Q: What is the target?

A: A DcrB-related protein from Deinococcus, possibly just one domain of it. The nanobody binder meets it where a helix lies beside strands and loops. All structures and binding effects here, however plausible, are computed predictions, not measurements.

Q: The target sequence is: MTTQYRPAFRLLTLSSLLLSAAALAYTDATDGFSVTAPTGWKQSSYPGTSVVFLAPKTVSAFNPNINVLVQAVPAGVTLKDYDAVTLDQITKLITDGKLISKKAVTLDGLKATQLNYTGRQGQYKLYFTQTYALVGKKAYVLTGTTIQGQQAALQPVMDGFVGAFKAKR

The starting nanobody is: QVQLVESGGGLVQPGGSLRLSCVDSRSISSYRTNNWYRQAPGKERELVAALNVFGVTKYADSVKGRFTISRDNAKNTVYLQMRDLKPEDTAVYYCNLDLPWPLREYPWGQGTQVTVSS

Structure prediction before any mutation:
Amino acid sequence: MTTQYRPAFRLLTLSSLLLSAAALAYTDATDGFSVTAPTGWKQSSYPGTSVVFLAPKTVSAFNPNINVLVQAVPAGVTLKDYDAVTLDQITKLITDGKLISKKAVTLDGLKATQLNYTGRQGQYKLYFTQTYALVGKKAYVLTGTTIQGQQAALQPVMDGFVGAFKAKR
Amino acid sequence: QVQLVESGGGLVQPGGSLRLSCVDSRSISSYRTNNWYRQAPGKERELVAALNVFGVTKYADSVKGRFTISRDNAKNTVYLQMRDLKPEDTAVYYCNLDLPWPLREYPWGQGTQVTVSS
């Protein structure tokens, strides 16, 4: 899918920059959500995720990215239950995994948890900002990843991405 | 890095059964989503069955009612029980584990060949 860019109108050149900012929507009918690609980020794919967006520039040869993962959960699983499983996974499965913060937030008006944590993948020391909520029998998990120390650059992009997320109810 | 070893494949007649095994030597499968994939010659690898950390299963439409994924945590083993096998089930079968993206870093194993000859 090509980026939607509209030609500048010569008479309204000052306003033509507004036309070039058309956001690209991603709708996932199978997993029941929509998002807006962050401006300048490229859609990609990775097995086990619904969608991945890659930053336009690498950082120390790492490509910062944002993804959506949708996980089936049985009836009765609460956000607190999901928190416990996720925190356990961070400490047990992620190399050098360490929780930095946990906050109550909202995602598309739903109660949600934001986790910020660090870990290592090969030589990369990574920072993760992750927001998730439960809708029916699904967990929507939005994760942004960059190099440790670069989280201030990632967070506004991630906040915008989270703000544009819509879950099918 | 997680090491996963597939076994239990073989040659079987249509209508037959096989049980594939996926052994996780690091004992972390109960904390992850366990997936079975297959790849037939000339085709893309496709998800066949998944079992998540909460015990919820998912199956490809082509195998629903015939295949069952399960996990034995005491043996660190994930199974794919295949019944009523058909020629179109012929493929190399791979197991894999999910982590929250992007920390997933494990190579695909050798897989185990399932051949259903008619």

Numbering each chain sequentially, how do they meet?

A: The binder's CDR1 lies along the target helix, around Asp88 to Leu93. CDR2 puts Phe54 in a mostly hydrophobic patch formed by the target's Gln71, Val73, Pro74, Val77, Tyr82 and Val85. CDR3 reaches target Tyr46 and Gln121.

Q: The opening step is Tyr31Arg+Arg32Leu. Binder Tyr31 touches target Asp88, Gln89, Lys92 and Leu93, and Arg32 touches Leu93. What happens to binding?

A: It is predicted to improve greatly, making this the incumbent, the best design so far. Arg31 forms a salt bridge with Asp88, while Leu32 rests on Leu93. Pairing opposite charges and matching hydrophobic side chains may both help.

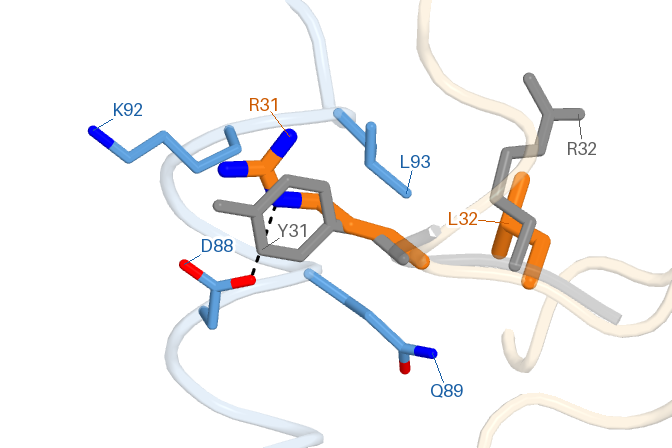
Tyr31Arg+Arg32Leu by target Asp88 and Leu93, with old side chains gray, new ones orange and target residues blue. Throughout, dashed lines are the polar contacts of just the one model drawn; a bond that most other predictions lack is treated as absent in the text.

Q: In the binder, Thr33 hydrogen-bonds to target Gln71, Pro100 grazes Gln89, and Tyr106 lies against Tyr46. What is the effect of Thr33Glu+Pro100Glu+Tyr106Val, in brief?

A: Strongly negative, by prediction. The binder shifts, Glu33 and Val106 find no stable partner, and Glu100 makes only faint contact. Losing the hydrogen bond and aromatic packing together may be responsible.

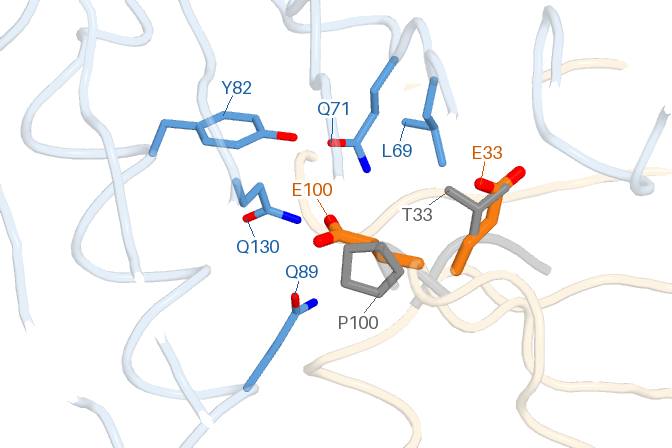
Pro100Glu and Thr33Glu near target Gln71 and Gln89.

Q: Binder Leu103 contacts target Tyr46 and Gln121, which Arg104 also brushes. Is the binder worse after Leu103Gly+Arg104Lys?

A: No, it is expected to bind about the same, so the incumbent stays. In a shifted pose both new residues only skim the target, but binder Pro102 gains target Thr49, perhaps compensating.

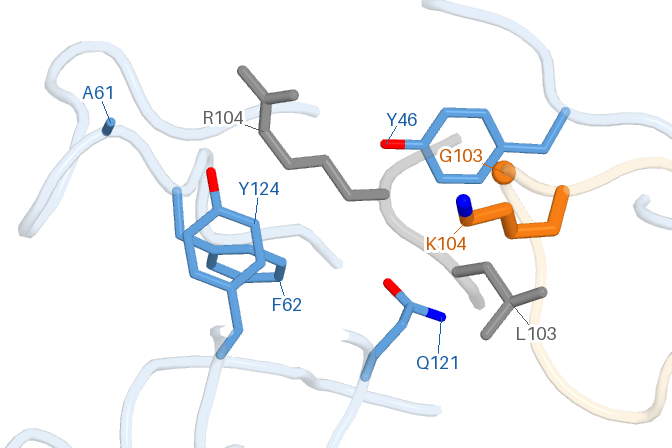
Leu103Gly+Arg104Lys near target Tyr46 and Gln121.

Q: Binder Arg31 pairs with target Asp88, Phe54 fills its patch, and Asn96 grazes Pro47. Would Arg31Asn+Phe54Tyr+Asn96Gln be a step backward?

A: Yes, predicted binding worsens sharply, and no reliable pose emerges. Asparagine cannot form the salt bridge, a possible cause.

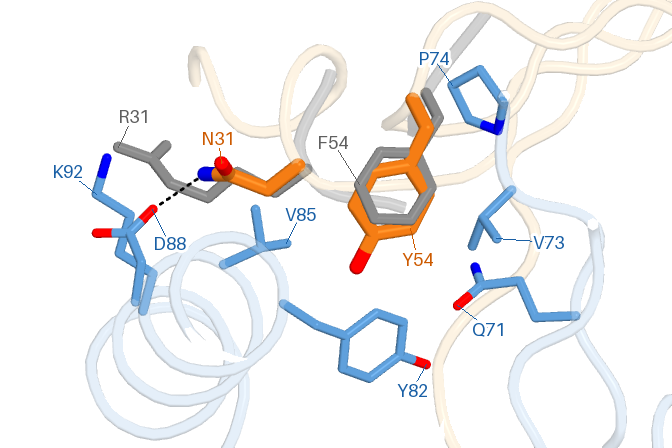
Phe54Tyr and Arg31Asn with target Tyr82, Val85 and Asp88.

Q: Binder Asp98 skims target Pro47 and Gly48, Trp101 lies on Leu93, Ile94 and Phe128, and Leu103 on Tyr46 and Gln121. Summarise the consequence of Asp98Phe+Trp101Phe+Leu103Gly.

A: Enhanced binding is predicted, and this becomes the incumbent. The binder repositions, with Phe98 against Pro47 and Gly48, and Phe101 among Thr86, Gln89, Ile90, Tyr117 and Gln130. Gly103 keeps a backbone hydrogen bond to Tyr46, while binder Leu99 and Pro100 gain packing. CDR3 seems to fit more snugly overall.

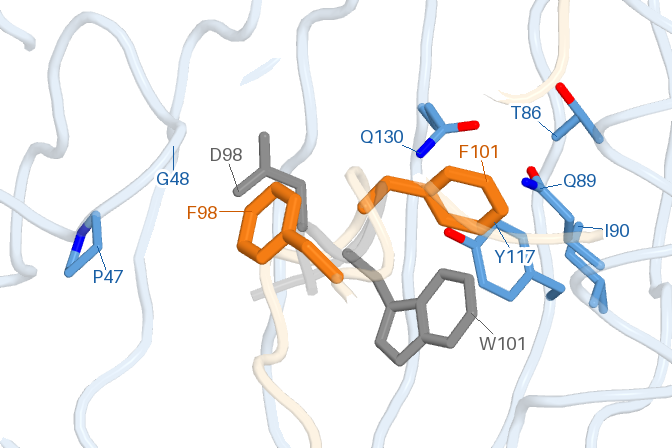
Trp101Phe and Asp98Phe with target Pro47, Ile90 and Tyr117.

Q: Can Phe98Asn+Phe101Leu+Gly103Tyr, replacing those packed rings and the Tyr46-bonded glycine, be regarded as beneficial?

A: No, it is computed to be detrimental. The pose moves: Asn98 keeps little contact, Leu101 goes to target Thr49, and Tyr103 to Gln121 and Leu126. These contacts apparently cannot replace the aromatic packing and backbone bond.

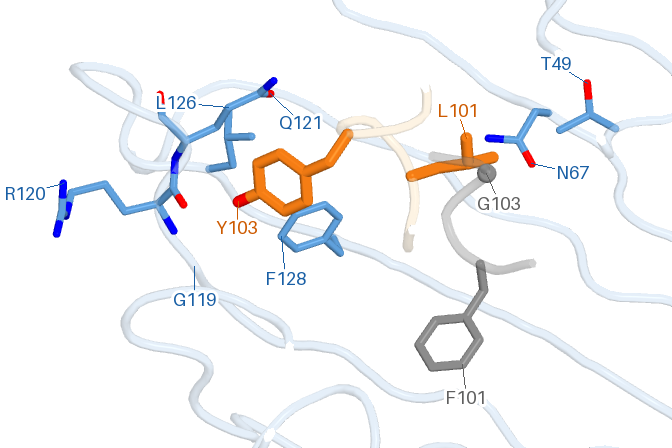
Phe101Leu and Gly103Tyr near target Thr49 and Gln121, with the old binder laid onto the new pose.

Q: Binder Arg31 pairs with target Asp88, and Gly103 bonds to Tyr46. What happens with Arg31His+Gly103Leu?

A: Binding probably deteriorates, the predictions say. Leu103 keeps the backbone bond, but mostly neutral His31 offers Asp88 a hydrogen bond in place of the salt bridge. That may be the cost, along with lost packing at binder Leu99 and Phe101.

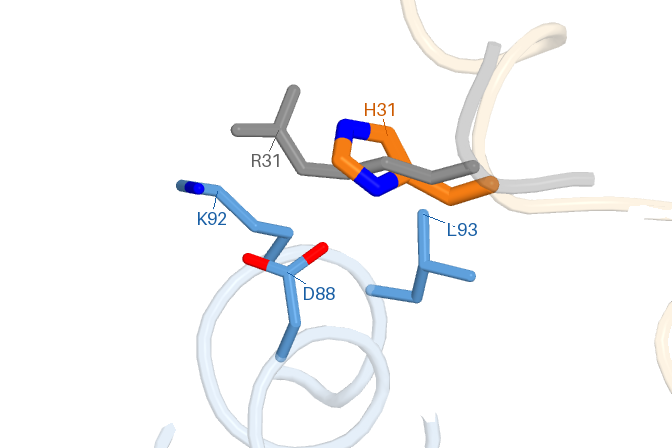
Arg31His beside target Asp88, Lys92 and Leu93.

Q: What is the effect of Arg31Tyr+Leu32Tyr+Phe98Gly, where the old residues touch target Asp88, Leu93 and Pro47 respectively?

A: Strongly negative, as modelled. Both tyrosines reach Leu93, but the salt bridge is gone and Gly98 has no lasting contact. Giving up both charge pairing and ring packing likely explains it.

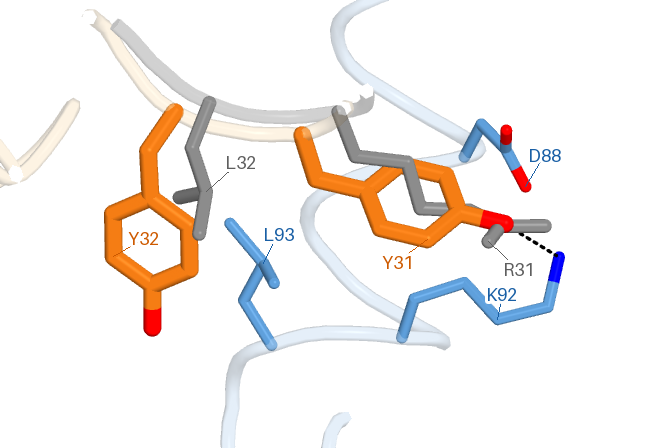
Arg31Tyr and Leu32Tyr by target Asp88 and Leu93.

Q: Binder Phe54 sits in its patch, and Tyr106 brushes target Leu93. Is the binder worse after Phe54Tyr+Tyr106Arg?

A: Yes, it is predicted to bind worse. Tyr54 keeps the patch except Gln71, and Arg106 meets Tyr46. Binder Leu99 and Pro100 lose packing on target Gln89 and Leu69, so a disturbed CDR3 may be the cause.

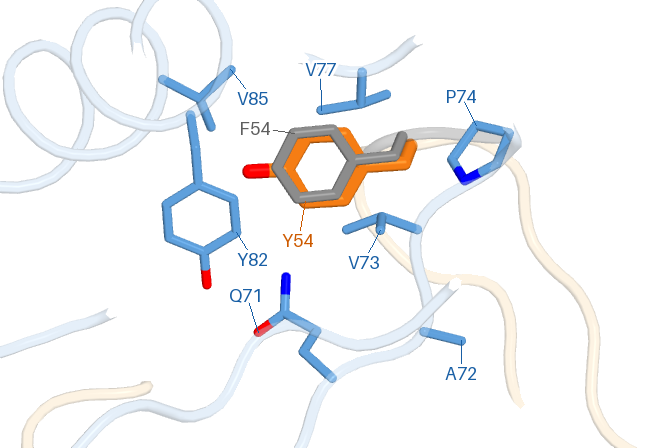
Phe54Tyr among target Val73, Pro74, Tyr82 and Val85.

Q: Would Arg31Ile+Phe54Leu+Phe101Met be a step backward? The old residues contact target Asp88, Tyr82 and Tyr117 respectively, among others.

A: Yes, a large one in the predictions, leaving no trustworthy pose. Removing the charge and both rings at once plausibly takes away too much.

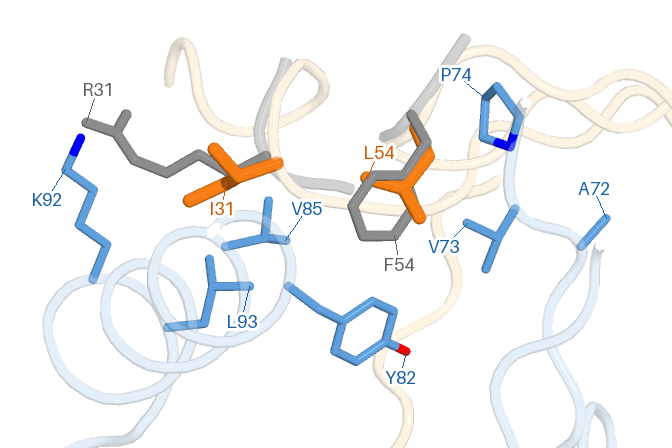
Phe54Leu and Arg31Ile with target Tyr82, Val85 and Lys92.

Q: Besides Phe54 in its patch, binder Leu99 touches target Gln89 and Leu93, and Pro100 touches Leu69 and Gln71. Summarise Phe54Trp+Leu99Phe+Pro100Glu.

A: Essentially unaltered predicted binding, so the incumbent stays. Trp54 fits the patch, it and Glu100 hydrogen-bond to Gln71, and Phe99 retains Leu93. Reduced packing by binder Arg31 may offset the gains.

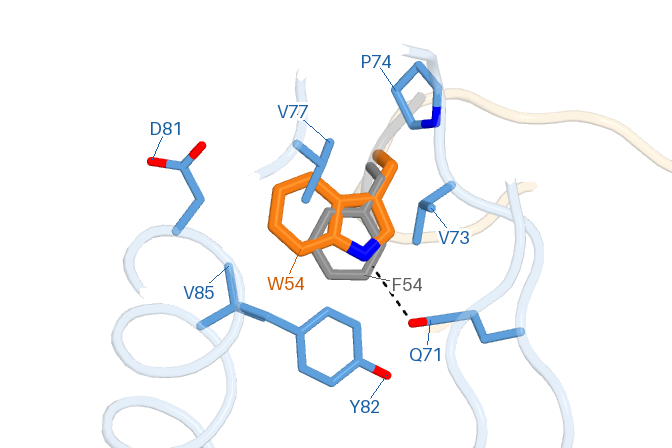
Phe54Trp among target Gln71, Asp81 and Tyr82.

Q: Binder Thr33 grazes target Gln71, Phe54 occupies its patch, and Arg104 skims Tyr46, Leu93 and Thr95. Is Thr33Ile+Phe54Tyr+Arg104Tyr beneficial?

A: No, it is expected to be inconsequential, and is not kept. Ile33 and Tyr104 remain peripheral, while Tyr54 covers most of the patch. Tyrosine thus seems tolerable at 54, pointing to its companion changes in the earlier losses.

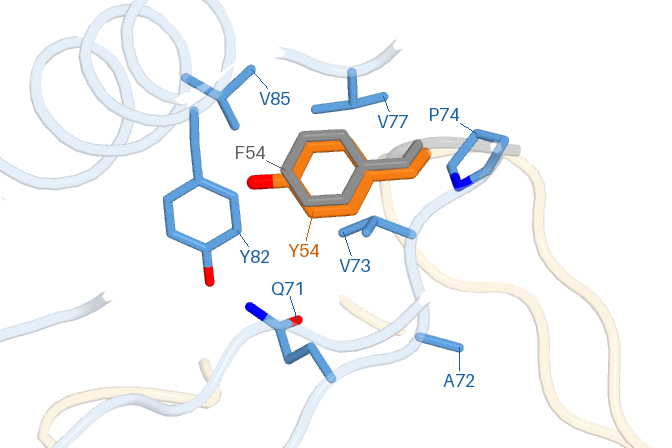
Phe54Tyr by target Val73, Pro74 and Tyr82.

Q: Binder Leu32 rests on target Leu93, Val53 on Val85, and Arg104 lightly meets Leu93. What happens with Leu32Ala+Val53Pro+Arg104Glu?

A: Predicted binding deteriorates. All the new residues make only glancing contact, so thinner hydrophobic cover on the helix is a likely reason.

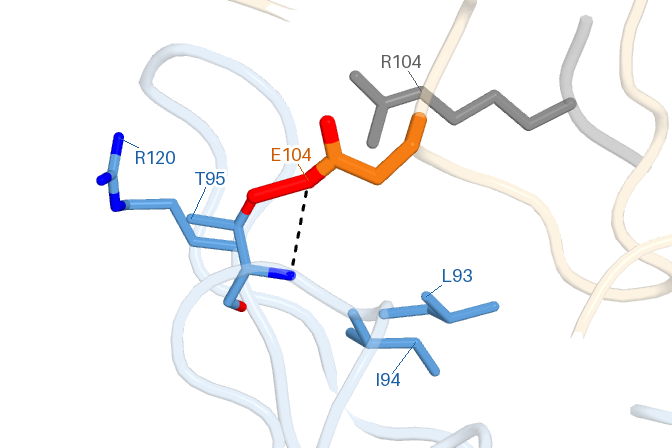
Arg104Glu near target Leu93 and Arg120, with the old binder laid onto the new pose.

Q: Binder Ser29 has no stable contact, Thr33 grazes target Gln71, and Arg104 skims Leu93. What is the effect of Ser29Leu+Thr33Glu+Arg104Lys?

A: Positive, by prediction, giving a new incumbent. Lys104 hydrogen-bonds to the Leu93 backbone, and binder Phe101 gains target Ile94. These may help, though Lys104 accompanied no gain earlier. Leu29 and Glu33 have no steady partner, so contacts cannot explain any part they play.

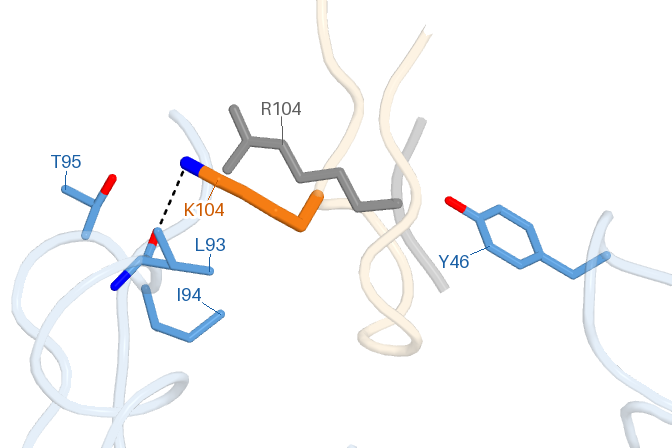
Arg104Lys beside target Leu93, Ile94 and Thr95.

Q: Binder Phe54 holds its patch, Gly103 bonds to target Tyr46, and Tyr106 brushes Leu93. Is the binder worse after Phe54Glu+Gly103Gln+Tyr106Asn?

A: Yes, it is predicted to bind far worse, with no dependable pose. Burying a charge in a hydrophobic patch is costly, making Glu54 the main suspect.

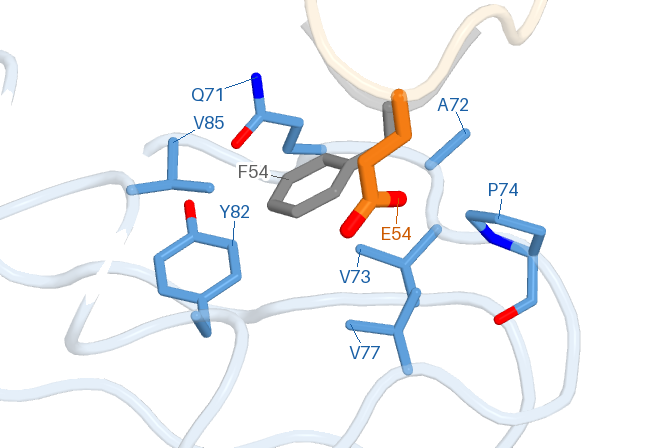
Phe54Glu near target Val73 and Tyr82, with the variant laid onto the earlier design's pose.

Q: Binder Asn52 hydrogen-bonds to the target's Ala72 backbone, Leu99 contacts Gln89 and Leu93, and Gly103 bonds to Tyr46. Would Asn52Asp+Leu99Val+Gly103Asn be a step backward?

A: Yes, computed binding worsens greatly. Asp52 loses the bond, perhaps because aspartate cannot donate one, and the shorter Val99 loses contact. Binder Lys104 also releases Leu93. An added backbone bond from Asn103 to target Gln121 apparently cannot compensate.

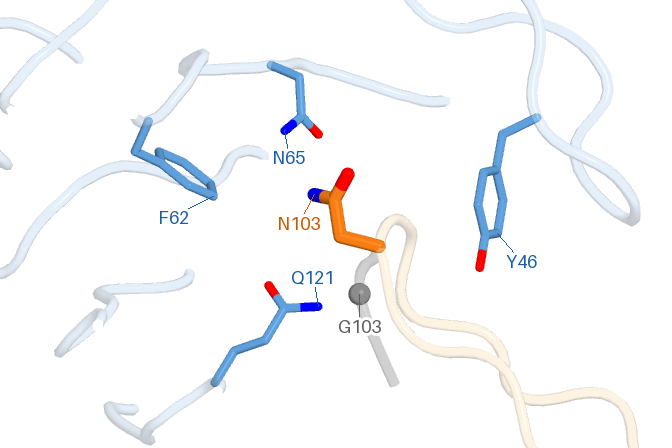
Gly103Asn near target Tyr46 and Gln121.

Q: Binder Phe54 lies in its patch, Phe98 on target Gly48 and Leu69, and Leu99 on Gln89 and Leu93. Summarise Phe54Val+Phe98Gln+Leu99Asn.

A: Greatly reduced binding is predicted, without a credible pose. Smaller or polar replacements probably remove too much hydrophobic packing.

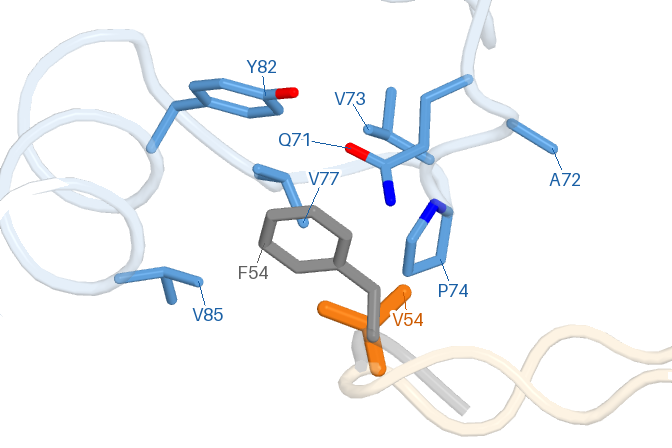
Phe54Val near target Val73 and Val85, with the variant laid onto the earlier design's pose.

Q: Which design is best overall?

A: The one carrying Ser29Leu+Tyr31Arg+Arg32Leu+Thr33Glu+Asp98Phe+Trp101Phe+Leu103Gly+Arg104Lys. It is predicted to bind far better than the start, with a confidently modelled interface.

Its sequence is: QVQLVESGGGLVQPGGSLRLSCVDSRSILSRLENNWYRQAPGKERELVAALNVFGVTKYADSVKGRFTISRDNAKNTVYLQMRDLKPEDTAVYYCNLFLPFPGKEYPWGQGTQVTVSS

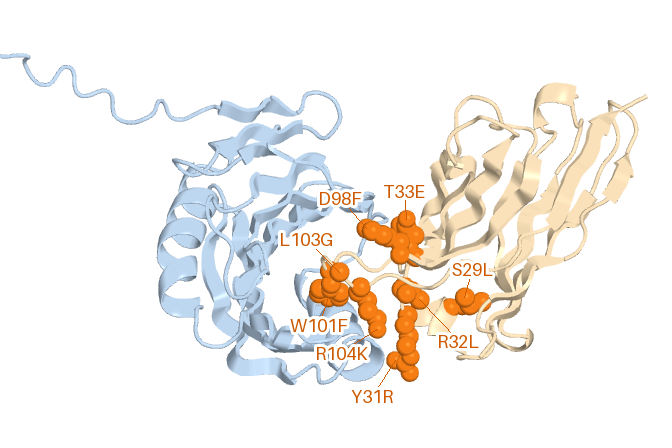
The final complex, target pale blue and binder pale orange, with side chains that differ from the start as orange spheres.

Q: What does this target want from a binder?

A: Changes came in groups, so individual roles remain inferences. Along the target helix, the predictions favor binder Arg31 opposite Asp88, with hydrophobic Ile28, Leu32 and Leu99 on Leu93 and Val53 on Val85. They favor an aromatic ring at binder position 54 for the Val73 and Tyr82 patch, with Asn52 bonding to the Ala72 backbone.

In CDR3 they favor Phe98 against target Gly48 and Leu69, and Phe101 against Gln89, Ile94 and Tyr117. Gly103 suffices for the backbone bond to Tyr46, and Lys104 can reach the Leu93 backbone.

They disfavor combinations that remove the charge at 31, put a non-aromatic residue at 54, or place small or polar residues at 98 and 99.